The target is a putative quinol monooxygenase from Streptomyces.

Target sequence: MSVYVTTELKTRPEHTEQAVNKLREALPESLDHDGCEAIHLRRDQDDPTHIVSFTQWASRRDYENYLKWRTETGFMDEMDELFTDPQSITYFDTITGTTR

Starting nanobody, numbered sequentially along the chain: QVQLVESGGGLVQAGGSLRLSCAASGSTPLIFTMGWYRQAPGKQRELVAAITLGGSTKYADSVKGRFTISRGNAKNTVYLQMNSLSVEDTAVYYCAAATRFSFGGKFEEKNFDYWGQGTQVTVSS

Backbone model:
């Protein structure tokens, strides 16, 4: 059963577009990582510096392996200047879903 | 859970060197940052040095040029090489690990969620 992971990010205001562009550029490689099923990067309508990544993974371990890889390659350190506040990562099981 | 075990503390004469080691074990969430804090009697705990999984480092101004932090090949071990020690370096040194990812605050104390029991470093004149 897929695991859903949200990552809440807060950009420094002066770096918001740079941060979004770097995240956008990273998405294809993230989607190719083992176990990644979907990625949606979304912006809070009321706060343009609040970005949320909504992701779907085959397992939590797959997401954690991906996160380790991004950290070990230095991607997280290079992104550090663009964000403020600690990121919040939340893991969800699905209770139910309905789609039109 | 992560368990942190420090080693390498002890008594050393001023001008001498020590190497501290810390190993993380147990059920292992990913460890993003490892570091060393110290607390001298009557003082607040302060960051000495920290290193991320990606290799970024931070040092307290008082130890720059004398101390070097490094992370082992498995990346769940951290080392602190302490050179040119002075009596002001006398403290209990704590290993700390951050298992929650944090931008902008990756070296802030509140983000370190696992702590060792500490190892005493005593520098005599």
């Amino acid at each position: 059963m897929s695991v859903y992971v949200t990552t809440e990010l807060k950009t420094r205001p002066e770096h918001t577009e740079q941060a979004v562009n770097k995240l956008r550029e990273a998405l294809p490689e993230s989607l190719d990582h083992d176990g990644c099923e979907a990625i949606h990067l979304r912006r809070d309508q009321d706060d343009p510096t609040h970005i949320v990544s909504f992701t779907q993974w085959a397992s939590r371990r797959d997401y954690e392996n991906y996160l380790k890889w991004r950290t070990e390659t230095g991607f997280m350190d290079e992104m550090d200047e663009l964000f403020t506040d600690p990121q919040s990562i939340t893991y969800f099981d699905t209770i139910t879903g309905t789609t039109r | 859970q992560v368990q942190l075990v420090e080693s390498g503390g002890g008594l050393v004469q001023a001008g001498g060197s020590l190497r501290l080691s810390c190993a993380a074990s147990g059920s292992t969430p990913l460890i993003f940052t490892m570091g060393w804090y110290r607390q001298a009697p009557g003082k607040q705990r302060e960051l000495v040095a920290a290193i991320t999984l990606g290799g970024s480092t931070k040092y307290a101004d008082s130890v720059k040029g004398r101390f070097t932090i490094s992370r082992g090949n498995a990346k769940n071990t951290v080392y602190l090489q302490m050179n040119s020690l002075s009596v002001e370096d006398t403290a209990v040194y704590y290993c700390a690990a951050a298992t929650r990812f944090s931008f902008g605050g990756k070296f802030e104390e509140k983000n370190f969620d696992y702590w060792g029991q500490g190892t005493q470093v005593t520098v005599s004149s």

Every structure and binding effect described here is a model's prediction, and none has been measured in an experiment.

We begin in the binder's CDR1 loop with F32L, and predicted binding is essentially unchanged. The mutation trades an aromatic ring for a smaller side chain that is still hydrophobic. Neither version can be placed reliably on the target, so we have no contacts to compare, and the starting design remains the current lead.

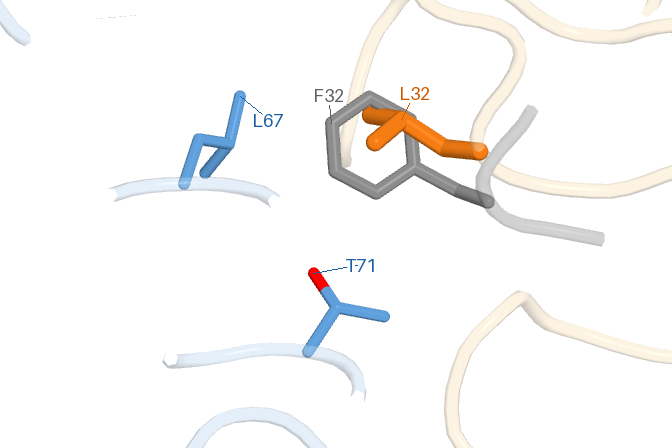
F32L is shown with target residues L67 and T71, with the old side chain in gray, the new one in orange and the target's residues in blue. Here and below, any dashes link polar atoms that lie close in one sampled model; the text goes by what most predictions agree on, which may be fewer bonds.

The next design combines two CDR3 mutations, G104K and N111L, and predicted binding is weaker. One puts a long, positively charged side chain where there was none, and the other replaces a polar amide with a hydrocarbon. With both arriving together and no dependable pose, we cannot say which is responsible.

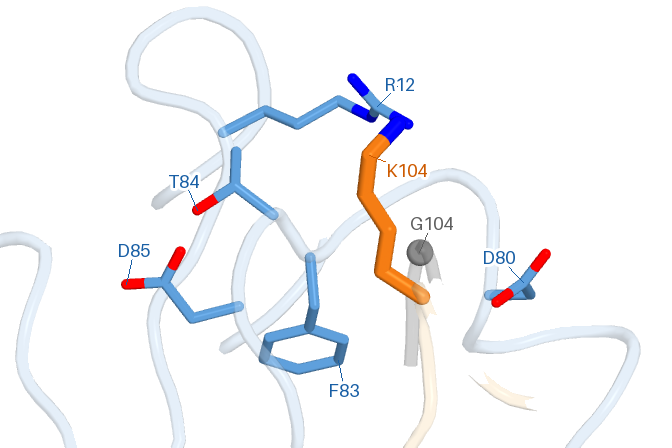
G104K is shown with target residues R12, D80, F83, T84 and D85.

Staying in CDR3, we take F103G, which also weakens predicted binding. Glycine removes a large hydrophobic ring and frees the backbone. Either change could matter, but the binder still has no settled position from which to judge.

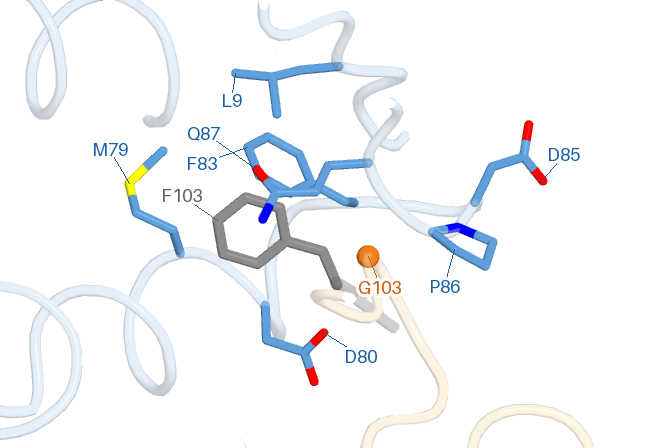
F103G is shown with target residues including L9, M79, D80 and F83.

Now consider G104P: predicted binding is again weaker than for the current lead. Proline swaps the most flexible backbone for the most restricted one, so it may deny CDR3 a useful shape. That is an inference from chemistry, with no trustworthy contacts behind it.

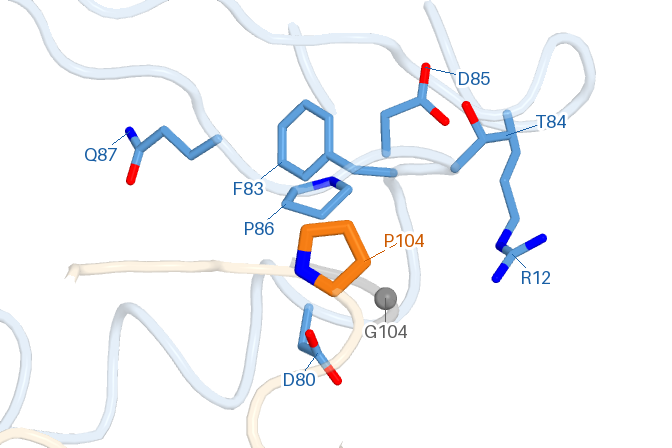
G104P is shown with target residues R12, D80 and the stretch from F83 to Q87.

Pairing F32R in CDR1 with T52V in CDR2 gives weaker predicted binding. Arginine puts a charge in place of an aromatic ring, while valine keeps roughly the shape of threonine but lacks its hydroxyl. The pose remains uncertain, and the two effects cannot be separated.

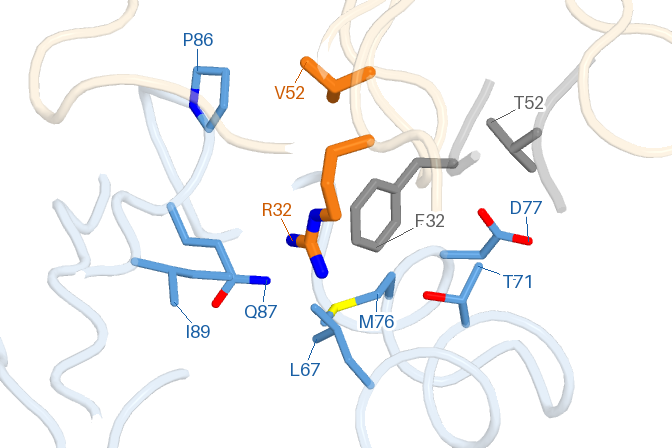
F32R and T52V are shown with target residues including L67, T71, M76 and D77.

Back in CDR3, G104F weakens predicted binding as well. There are still no reliable contacts, but notice the pattern. Proline and phenylalanine each do worse than glycine here, as does the design containing lysine. Perhaps this position needs glycine's small size or its backbone freedom.

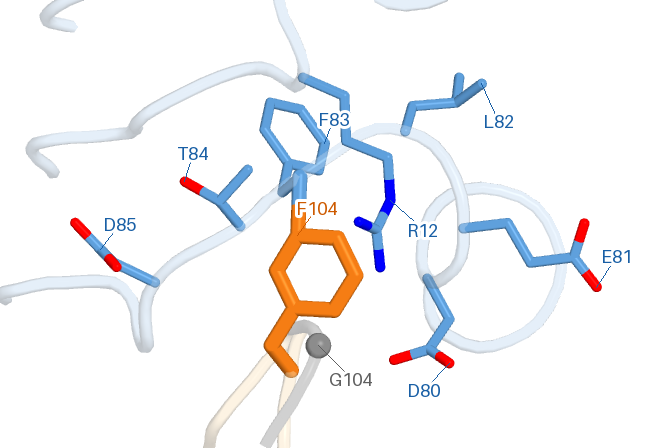
G104F is shown with target residues R12 and D80 through D85.

Next come L30I in CDR1 and S102N in CDR3, and the modelled interface improves greatly. For the first time, the binder takes a well-defined position. Its I30 rests against L67 and K68 on a target helix, and its N102 lies against P86 in a target loop. Isoleucine branches closer to the backbone than leucine and may fit the helix surface better, while asparagine reaches farther than serine. We cannot divide the credit, and both mutations go forward in what is now the current lead.

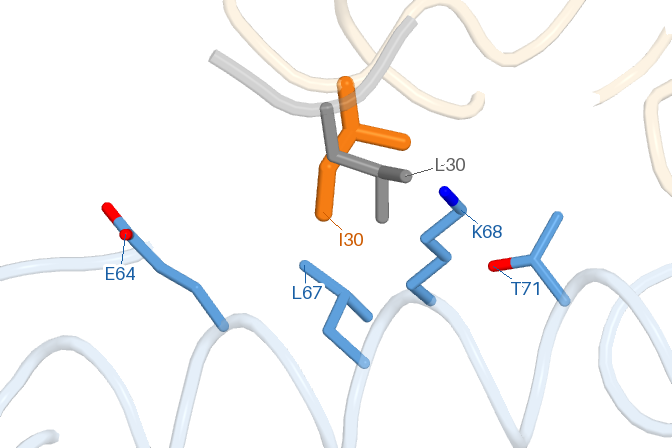
L30I is shown with target residues E64, L67, K68 and T71.

On that background, T52P in CDR2 with F103R in CDR3 makes predicted binding far weaker. In the current lead, the binder's T52 touches and hydrogen-bonds to target D77, while its F103 sits among target L9, M79, D80, F83 and T84. After the mutations, the pose is no longer reliable. Proline removes the hydroxyl and constrains the loop, and arginine brings a charge to a largely hydrophobic patch. Either could account for the loss.

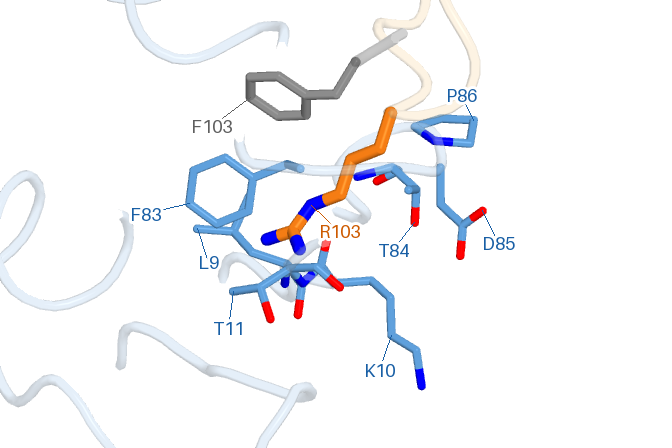
F103R is shown with the variant laid onto the earlier design's pose, beside target residues including L9, F83, T84 and D85.

With G54R in CDR2 and F101N in CDR3, the modelled interface deteriorates sharply. Beforehand, the binder's G54 only grazes target T71, E72, G74 and D77, and its F101 leans on target M76. Afterward, the binder has no clear placement. There may be too little room for arginine, or asparagine may be a poor substitute for a ring against methionine, but this design cannot tell us which.

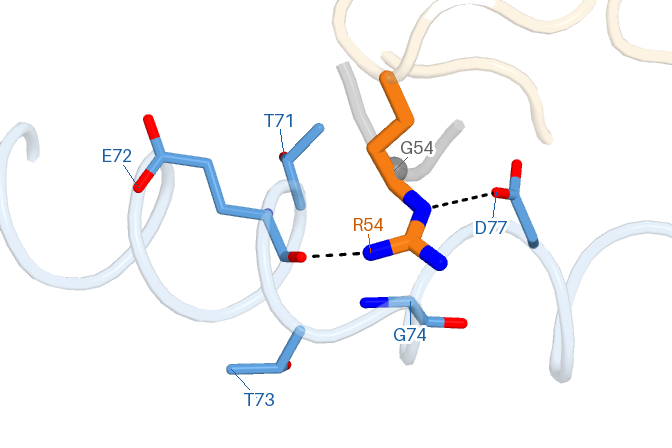
G54R is shown with target residues T71 through G74 and D77.

The single CDR3 mutation K106P gives weaker predicted binding. The lysine forms salt bridges with target D77 and D80 and lies against D80, whereas proline only brushes D80. Elsewhere, the binder's R100 loses its contact with target P86. The lost charge pairing is one possible cause, and the change at R100 suggests another, that proline disturbs the shape of the loop.

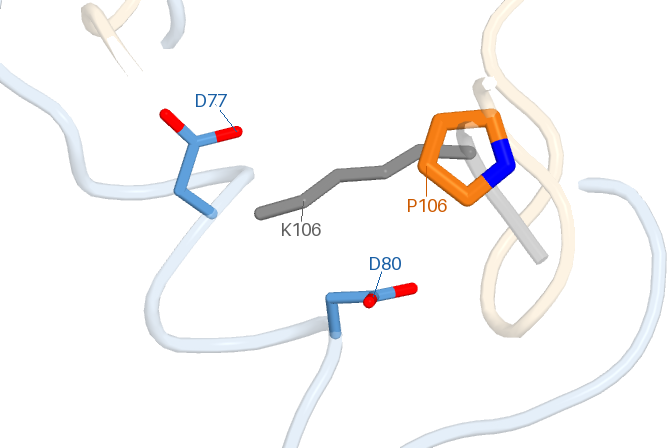
K106P is shown with target residues D77 and D80.

Turning to CDR2, we have T52N, and the modelled interface deteriorates. Threonine's hydrogen bond and close fit with target D77 give way to a marginal touch, and the binder shifts. Its I30 gains target E64 but loses L67, its L53 gains target K68, and its F101 gains target T7. Meanwhile its F103 loses target D80 and T84. The new contacts evidently do not compensate, which suggests that threonine's short, hydroxyl-bearing side chain helps keep the binder in register.

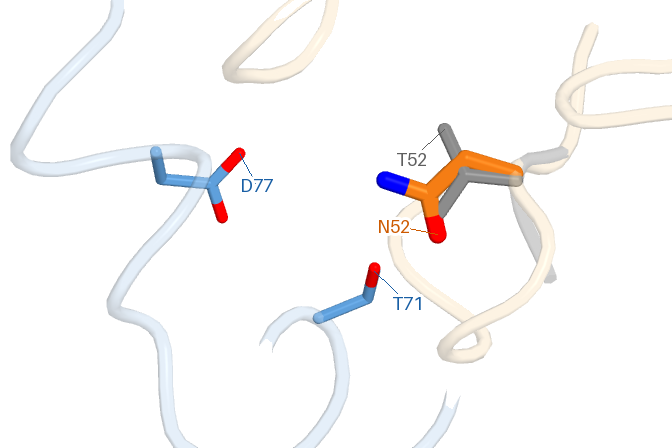
T52N is shown with the old binder laid onto the new pose, beside target residues T71 and D77.

When F32R in CDR1 is combined with G54I in CDR2, predicted binding becomes much weaker. In the current lead, the F32 ring covers target L67 and T71, and G54 skims the surface around target T71 and E72. The variant cannot be positioned with confidence. Arginine may suit that helix face poorly, or isoleucine may crowd it. Both substitutions tried at position 54 add bulk, but each comes with a second mutation, so crowding remains a conjecture.

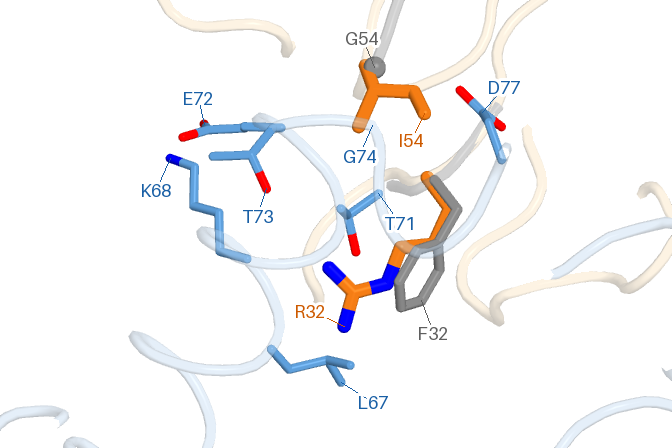
G54I and F32R are shown with the variant laid onto the earlier design's pose, beside target residues including L67, T71, E72 and D77.

Another design pairs L53Y in CDR2 with R100M in CDR3, and the modelled interface deteriorates severely. The binder's L53 normally sits against target T71 and E72, and its R100 against target P86. With both replaced, no dependable pose remains. Tyrosine may be too bulky for leucine's place, or methionine may fail to support CDR3 as arginine does, and the contacts do not settle the matter.

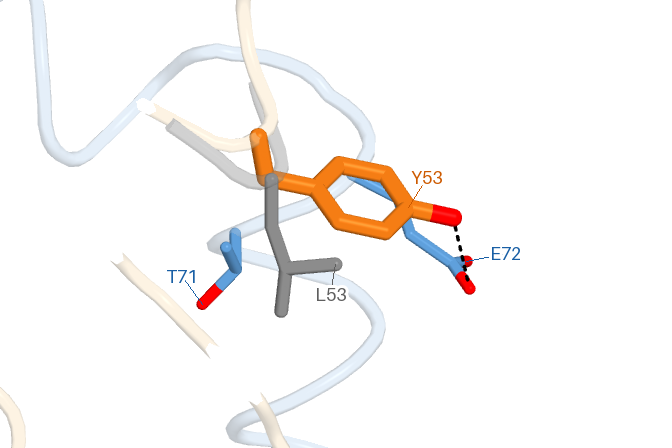
L53Y is shown with target residues T71 and E72.

We return to CDR3 with K106N, and predicted binding is stronger. The salt bridges to target D77 and D80 disappear, and asparagine makes only glancing contact with D80. However, the binder's F103 gains a backbone-to-backbone hydrogen bond with target D85. Proline and asparagine both give up the salt bridges, with opposite outcomes, so charge pairing alone cannot explain this position. More plausibly, asparagine lets CDR3 settle against the target loop in a way that proline does not. K106N joins L30I and S102N in the current lead.

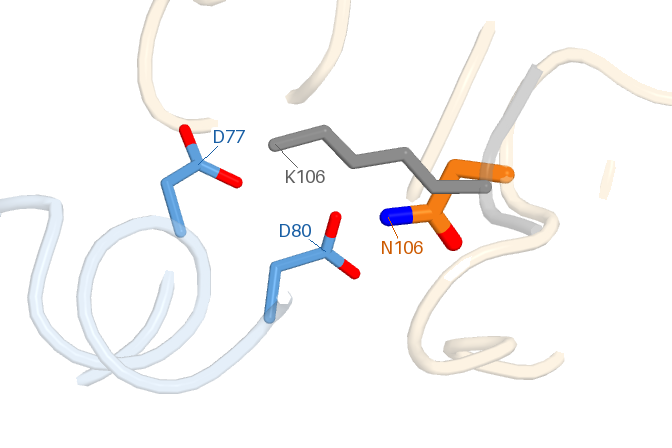
K106N is shown with target residues D77 and D80.

In the same loop, F101M makes predicted binding far weaker. In the current lead, F101 rests on target M76 while its backbone hydrogen-bonds to the backbone of target Q87. With methionine, the pose becomes uncertain. Since methionine is also hydrophobic, the likely missing ingredient is the broad, rigid shape of the ring.

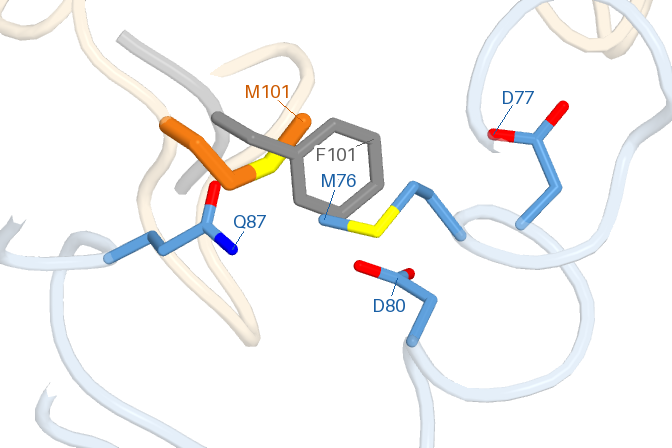
F101M is shown with the variant laid onto the earlier design's pose, beside target residues M76, D77, D80 and Q87.

At the same position we take F101W, and the modelled interface improves greatly. Tryptophan keeps the contact with target M76 and the backbone bond to Q87. It also spreads onto target T71, D77 and D80 and forms a hydrogen bond to D80. Its larger ring system, with an NH able to donate a hydrogen bond, seems well matched to a methionine bordered by acidic residues. A need for an aromatic ring would also fit the losses with methionine and with the earlier design containing F101N. This mutation is kept.

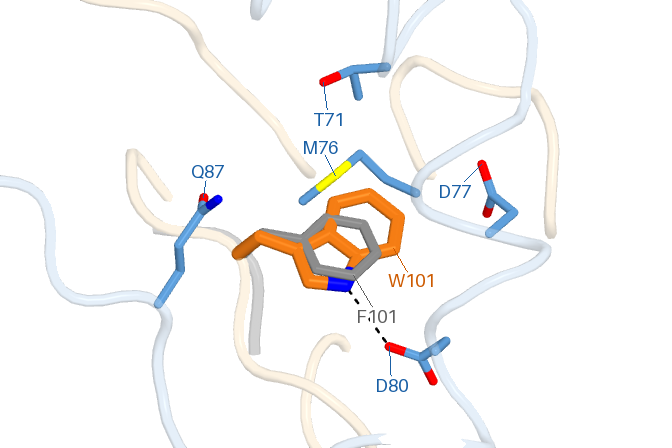
F101W is shown with target residues T71, M76, D77, D80 and Q87.

The best design overall therefore carries L30I, F101W, S102N and K106N. It has a confidently modelled interface and far stronger predicted binding than the starting nanobody.

Final sequence: QVQLVESGGGLVQAGGSLRLSCAASGSTPIIFTMGWYRQAPGKQRELVAAITLGGSTKYADSVKGRFTISRGNAKNTVYLQMNSLSVEDTAVYYCAAATRWNFGGNFEEKNFDYWGQGTQVTVSS

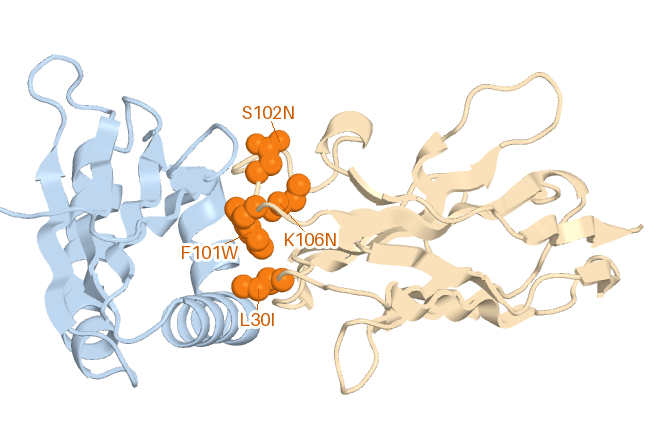
The whole final complex is shown with the target in pale blue, the binder in pale orange and the side chains that differ from the start as orange spheres.

So what does this target want from a binder? The predictions favor two aromatic residues in CDR3. Tryptophan at 101 covers target M76 and hydrogen-bonds to D80, and phenylalanine at 103 occupies the patch around target L9, M76, M79 and F83. Their backbones also bond to the target's backbone, at Q87 and D85 respectively. Beside them, the binder's R100 and N102 rest against target P86. On the helical surface, the predictions favor hydrophobic side chains: I30 against target L67 and K68, F32 against L67 and T71, and L53 against T71 and E72. Remember that the benefit of I30 and N102 is seen only as a pair.

Around the target's acidic residues, the predictions favor small, neutral hydrogen-bonding partners. In the final model, the binder's T52 and S56 bond to target D77, while its N106 and the backbone of G104 bond to target D80. Asparagine does better at 106 than lysine, despite lysine's salt bridges.

The predictions argue against removing the ring at binder position 101 or 103, and against asparagine at 52 or proline at 106. Replacing G104 is also unfavorable, at least in the starting design. Arginine at 32 or 103, valine or proline at 52, added bulk at 53 or 54, and methionine at 100 all deserve caution, though that evidence comes only from paired mutations.